What a nanobody needs to bind a Mycolicibacterium smegmatis hydrolase fold protein

The starting design is a 119-residue nanobody modelled against a helix and nearby loops of an alpha/beta hydrolase fold protein from Mycolicibacterium smegmatis.

Target sequence: MLLPHDESGTGPTVVLLHARPTDRRMWREHLPLLAAAGHRAIALDLPGYGDAVLPEGHDTTPADDVFATLDALDVDRFTLVGNSLGALVGLQTAVAAPARVDGLLSIGTGATINLLLSN

Starting design: QVKLEESGGGLVQAGRSLRLSCAASEHLSGYNVMGWFRQAPGKERESVAVIFLEDDSTSYADSVKGRFTISRDNAKKTLYLQMNSLKPEDTAVYYCAAFNVDDDELLSWGQGTQVTVSS

Numbering runs sequentially along each chain rather than by an antibody scheme, and residues are the binder's unless marked as the target's. Structures and outcomes alike come from comparing computed models, not from measurement.

V33 in CDR1, framework S47, and V50, F52 and S59 in CDR2 cover the target helix at L88, L91, Q92 and V95, while E54 forms a salt bridge with target R20. In CDR3, F99 rests on target L91 and L115, V101 sits against target A87 and L88, and D102 hydrogen-bonds to target S84, S106 and T109. Each design is compared with the reference, the best so far, beginning with this one.

1. Is D104->N a gain-of-affinity swap? Yes, predicted affinity improves greatly. This CDR3 residue moves from target A111 to I113. F37 and F99 gain target L117 and V101 gains target L115, although D102 loses its hydrogen bond to target S106. A neutral amide probably suits this greasy patch better than a carboxylate of similar size. This design becomes the reference.

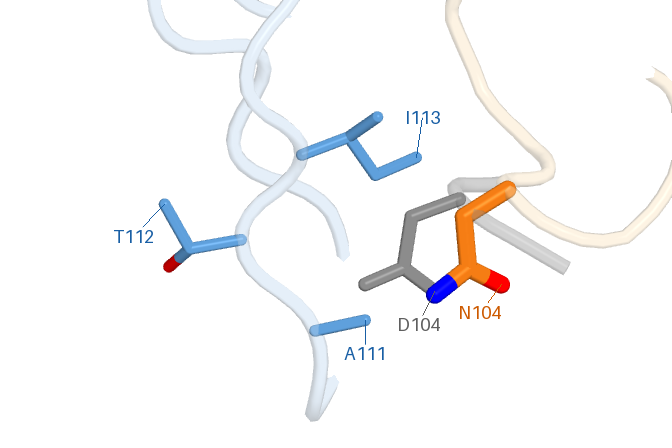
D104->N beside target A111, T112 and I113, with the old side chain gray, the new one orange and target residues blue. The close-ups each come from a single predicted structure, whose polar contacts are dashed; only those that persist from model to model count as bonds in the text.

2. What is your best estimate of whether V101->I strengthens, weakens or preserves binding? It weakens it greatly, by this estimate. Valine fits against target A87, L88 and L115, with its backbone hydrogen-bonded to target S106. With isoleucine the binder cannot be placed reliably, which suggests little room for an extra carbon.

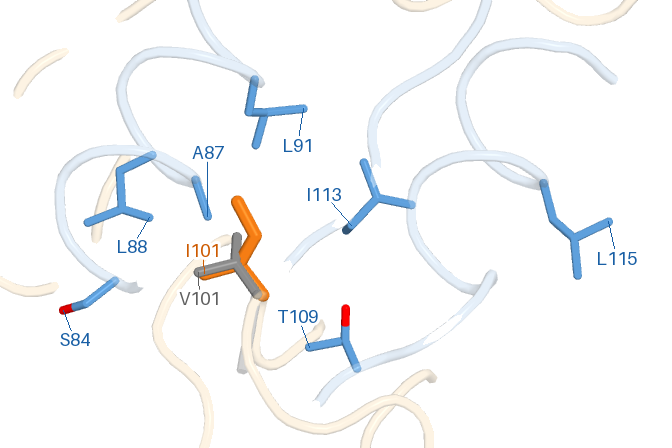
V101->I among target A87, L88, L91 and L115.

3. Suppose someone made the swap D102->Y. Would that be an upgrade for binding? No, a large predicted downgrade. Aspartate lies against target S84 and hydrogen-bonds to its backbone, whereas the tyrosine design has no dependable binding mode. A bulky ring may be unable to stand in for that compact polar group.

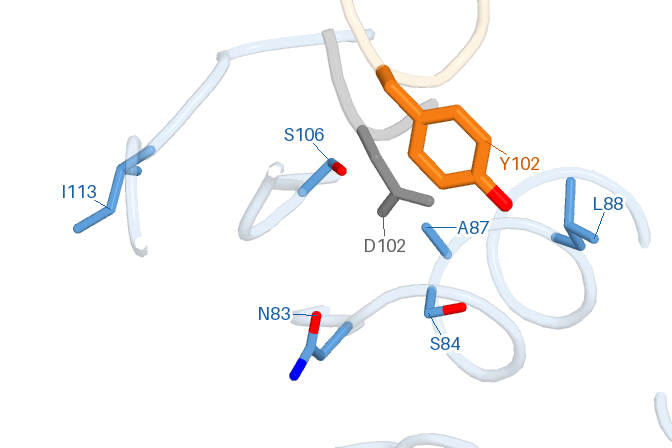
D102->Y near target S84, A87 and S106.

4. Does F52->L raise affinity? Yes, modelled affinity improves. Leucine keeps phenylalanine's contacts with target L88 and Q92 but gives up target L91, and S57 gains a hydrogen bond to target Q92. Perhaps the smaller side chain lets CDR2 settle better on the helix, even though F37 and F99 leave target L117 and D102 no longer presses on target S84. This is the new reference.

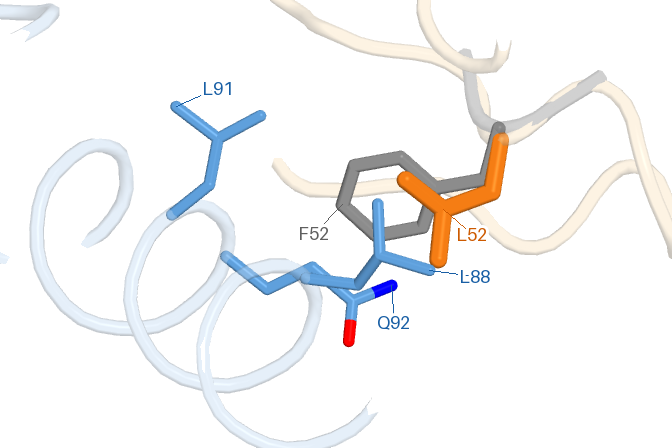
F52->L against target L88, L91 and Q92.

5. Would you expect L52->F/F99->Y to strengthen, weaken or preserve binding? It is expected to weaken it sharply. L52 touches target L88 and Q92, and F99 touches target L91, but the new design has no trustworthy placement. It differs from design 1 only by the tyrosine, so the added hydroxyl, near a target leucine, is the likely problem.

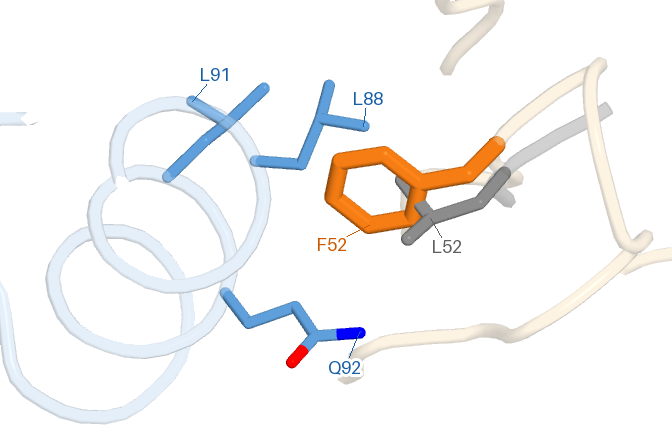
L52->F against target L88, L91 and Q92.

6. Would D102->G be an upgrade? No, a predicted downgrade. In this reference, aspartate hydrogen-bonds to target S106 and the backbone of target S84. Glycine offers only a backbone hydrogen bond to target T109, which apparently does not make up for the missing side chain.

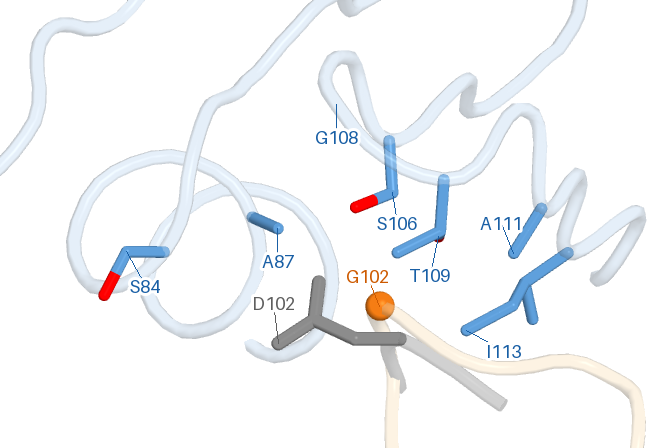
D102->G near target S84, S106 and T109.

7. Is N32->F a gain-of-affinity swap? No, predicted affinity falls steeply. N32 in CDR1 only grazes target L88, yet with phenylalanine no convincing complex emerges. So light a contact does not explain the loss.

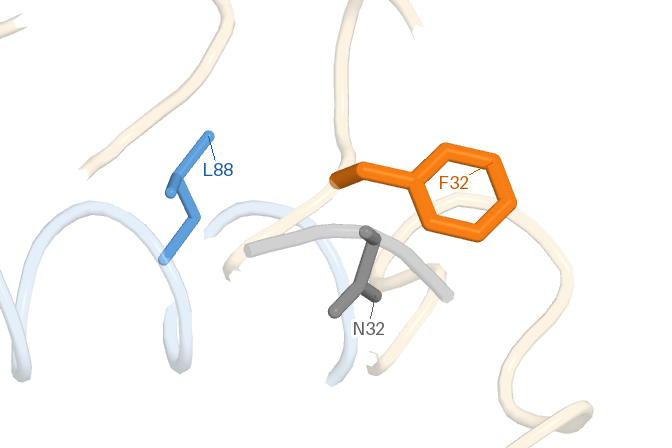
N32->F beside target L88.

8. By your best estimate, does N32->G strengthen, weaken or preserve binding? It weakens it greatly, by this estimate. Glycine removes a side chain that hardly reaches target L88, and the binder's position becomes uncertain. Since both a large and a tiny replacement fail, this position may matter more for loop shape than for contact.

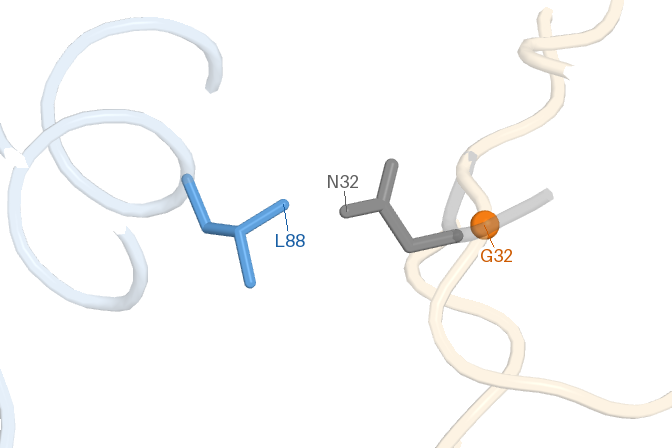
N32->G beside target L88, with the variant laid onto the earlier design's pose.

9. Suppose someone swapped in S57->Q/D102->S. Would that be an upgrade? No, a severe downgrade in the prediction. S57 hydrogen-bonds to target Q92, and D102 to target S84 and S106, while the new design yields no reliable arrangement. Both replacements are polar, but their different reach may spoil those bonds. Neither swap can be blamed alone.

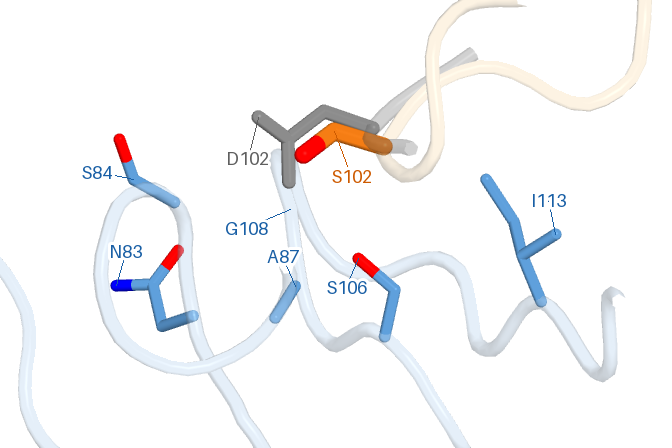
D102->S near target S84 and S106, with the variant laid onto the earlier design's pose.

10. Does V101->K increase affinity? No, computed affinity drops a long way. Valine nestles against target A87 and L88, and the lysine design finds no credible fit. A long, charged side chain is probably costly to bury on this nonpolar surface.

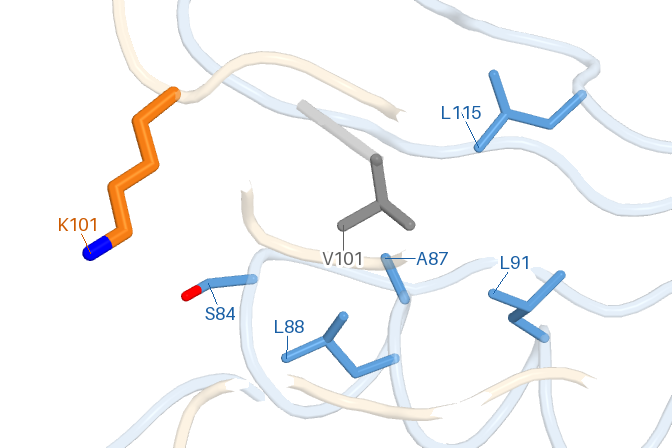
V101->K near target A87, L88 and L91, with the variant laid onto the earlier design's pose.

11. Could you estimate whether N32->D/L106->K strengthens, weakens or preserves binding? It strengthens it, by this estimate. D32 brushes target L88 just as asparagine does, and binder position 106 has no lasting target contact in either form. The gains lie elsewhere, as F37, F99 and L107 close around target L117. The effect may be indirect, through loop shape or charge, and neither swap can be credited alone. Both enter the reference.

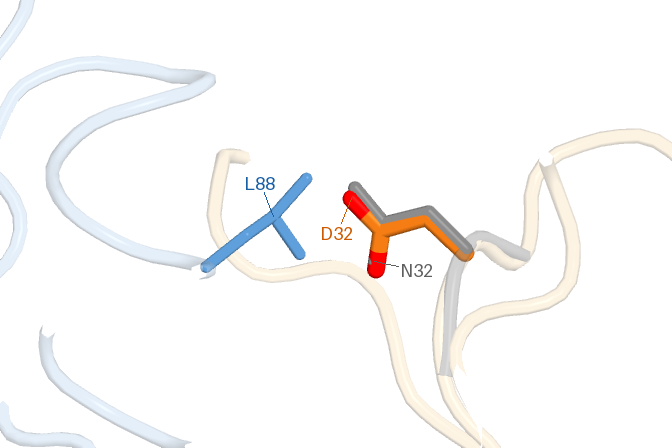
N32->D beside target L88.

12. Would V101->I be an upgrade on this reference? No, a modelled downgrade. Isoleucine keeps target A87 and L88 and the backbone bond to target S106, and trades target L115 for L91 and I113. D102 gains a hydrogen bond to target S106, but N104 loses target I113, and L107 and W109 lose target L117. The extra bulk seems to win local contact at its neighbours' expense.

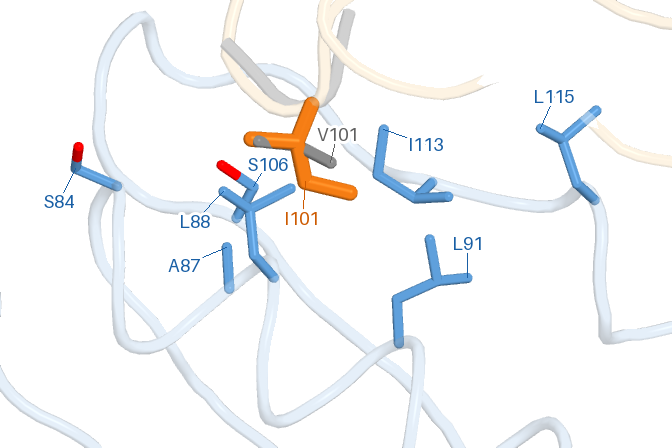
V101->I among target A87, L88, L91, I113 and L115.

13. Is N104->P a gain-of-affinity swap? No, it reduces predicted affinity. Both residues lie against target I113, so the contacts do not account for the difference. Proline may restrict the CDR3 backbone unfavourably.

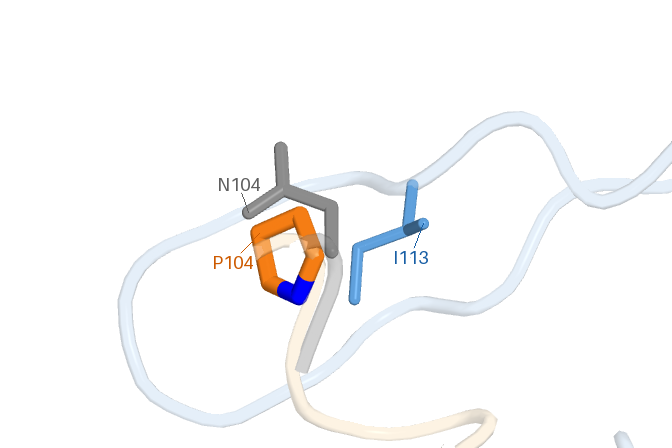
N104->P beside target I113.

14. Do you expect F99->W to strengthen, weaken or preserve binding? It is expected to weaken it greatly. Phenylalanine spans target L91 and L117, linking the helix to the target's C-terminal loop, while tryptophan retains only target L91. The larger ring system probably fits poorly between these leucines.

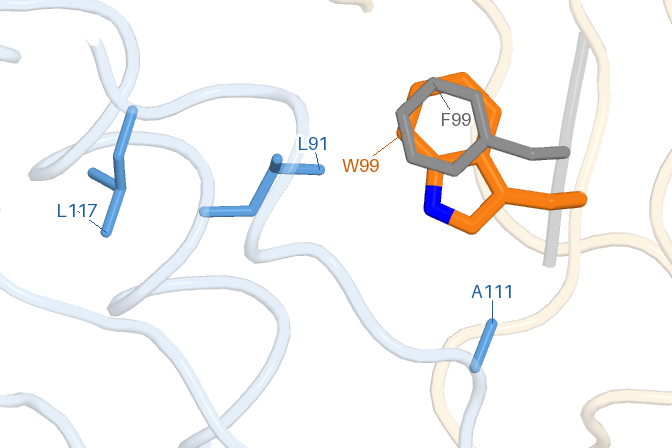
F99->W near target L91, A111 and L117.

15. Suppose someone swapped in L107->M. Would that be an upgrade? No, a computed downgrade. Leucine rests on target L117, but methionine holds no consistent contact. F37 and F99 also lose target L117, and V101 shifts from target L115 to L116. D32 now meets target L88 and N104 hydrogen-bonds to target N114, without making up the difference. Branched leucine appears to hold this hydrophobic cluster together better than flexible methionine.

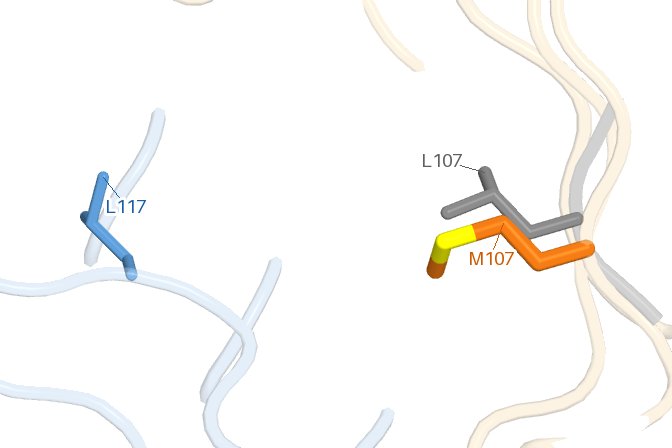
L107->M beside target L117.

16. Does D102->Y raise affinity on this reference? No, predicted affinity is far lower. Here aspartate simply leans on target S84, yet tyrosine again leaves the complex unresolved. That points to size or charge mattering beyond any particular hydrogen bond.

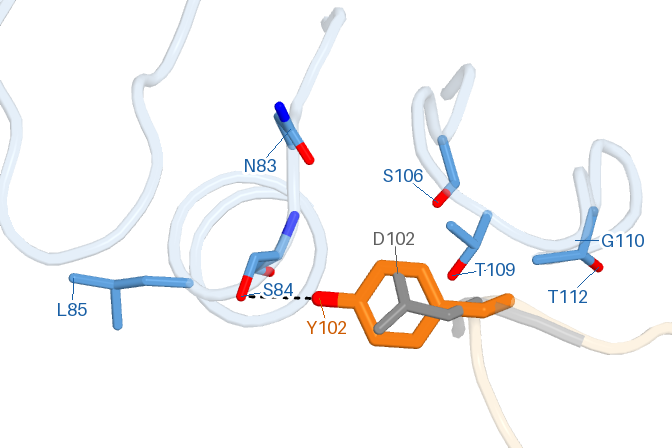
D102->Y near target S84, S106 and T109.

17. What is your estimate for S57->P/T58->Y: stronger, weaker or unchanged binding? Much weaker, by this estimate. Proline loses serine's hydrogen bond to target Q92 and only skims that residue, as position 58 does before and after. The lost bond or a distorted CDR2 could be responsible, but the two swaps cannot be separated.

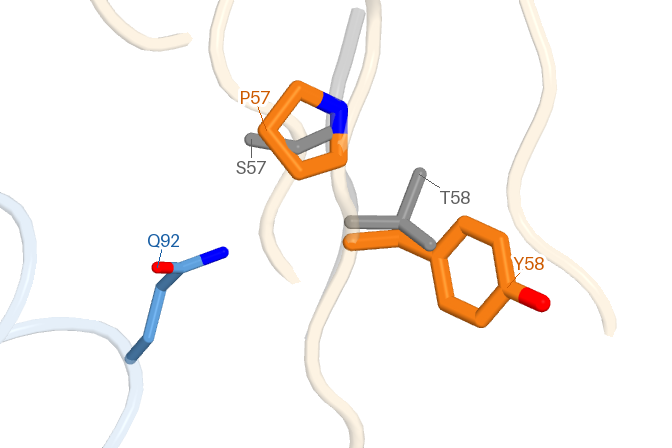
S57->P/T58->Y beside target Q92.

18. Would S59->W/F99->Y be an upgrade? No, a large predicted downgrade, and the binder sits differently. S59 touches target Q92 and V95 and hydrogen-bonds to the former's backbone, whereas W59 lands on target L117 and S118. Position 99 moves from target L91 and L117 to target N114 and L115. Both thus leave the helix, possibly through crowding, and either swap could contribute.

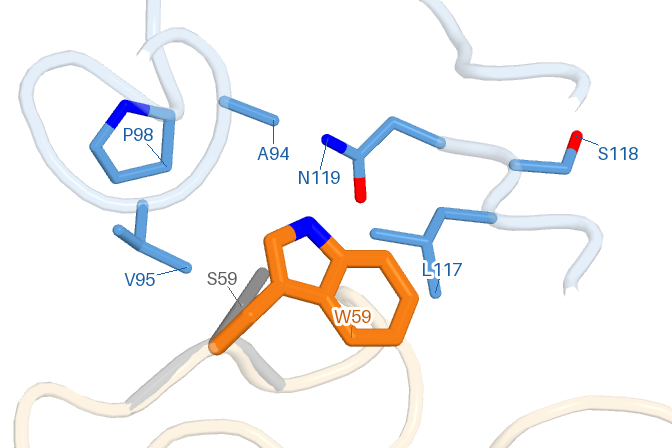
S59->W near target V95, L117 and S118, with the old binder laid onto the new pose.

19. Is V101->L a gain-of-affinity swap? No, modelled affinity falls sharply. Valine's fit against target A87, L88 and L115 gives way to a complex with no well-defined arrangement. Leucine is hydrophobic too, so this site seems to select for size and shape as well.

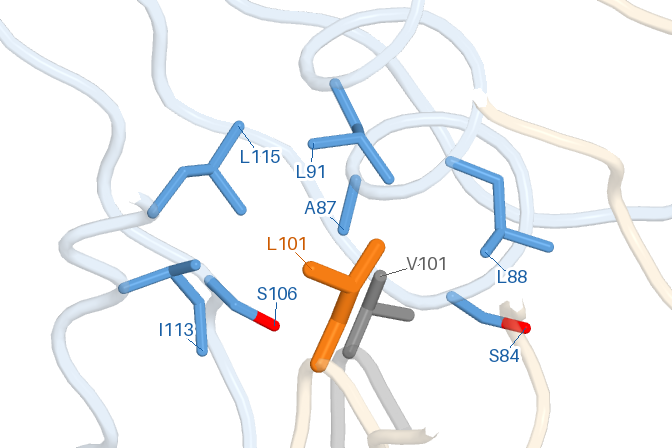
V101->L among target A87, L88, S106 and L115.

The best overall is design 11, which carries N32->D/F52->L/D104->N/L106->K. It is predicted to bind far better than the start, and its interface is modelled with confidence.

Final design: QVKLEESGGGLVQAGRSLRLSCAASEHLSGYDVMGWFRQAPGKERESVAVILLEDDSTSYADSVKGRFTISRDNAKKTLYLQMNSLKPEDTAVYYCAAFNVDDNEKLSWGQGTQVTVSS

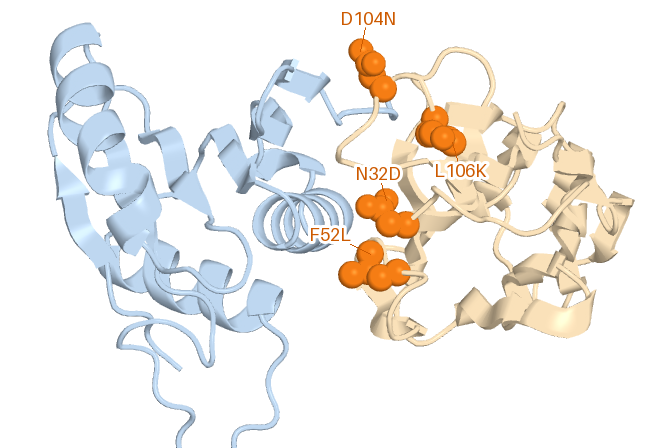
The whole final complex, with the target pale blue, the binder pale orange and side chains that differ from the start as orange spheres.

The predictions favour a binder that covers two hydrophobic areas with closely sized side chains. On the target helix, V33, V50, L52 and V101 cover target A87, L88, L91 and V95, with leucine preferred to phenylalanine at 52 and valine preferred to every replacement tried at 101. Around target L117, F37, F99, L107 and W109 form a cluster, and F99 links the two areas.

They also favour compact polar residues around that core: S57 and S59 at target Q92, D102 at target S84, and neutral N104 at target I113. E54 pairs with target R20 and R45 hydrogen-bonds to the backbone of target L117, though neither is tested by a swap. D32 and K106 help as a pair despite little direct contact.

The predictions argue against added bulk at 99 or 101, tyrosine or glycine at 102, aspartate or proline at 104, methionine at 107, and phenylalanine or glycine at 32. Replacing S57 or S59 also looks risky, although that evidence comes only from paired swaps.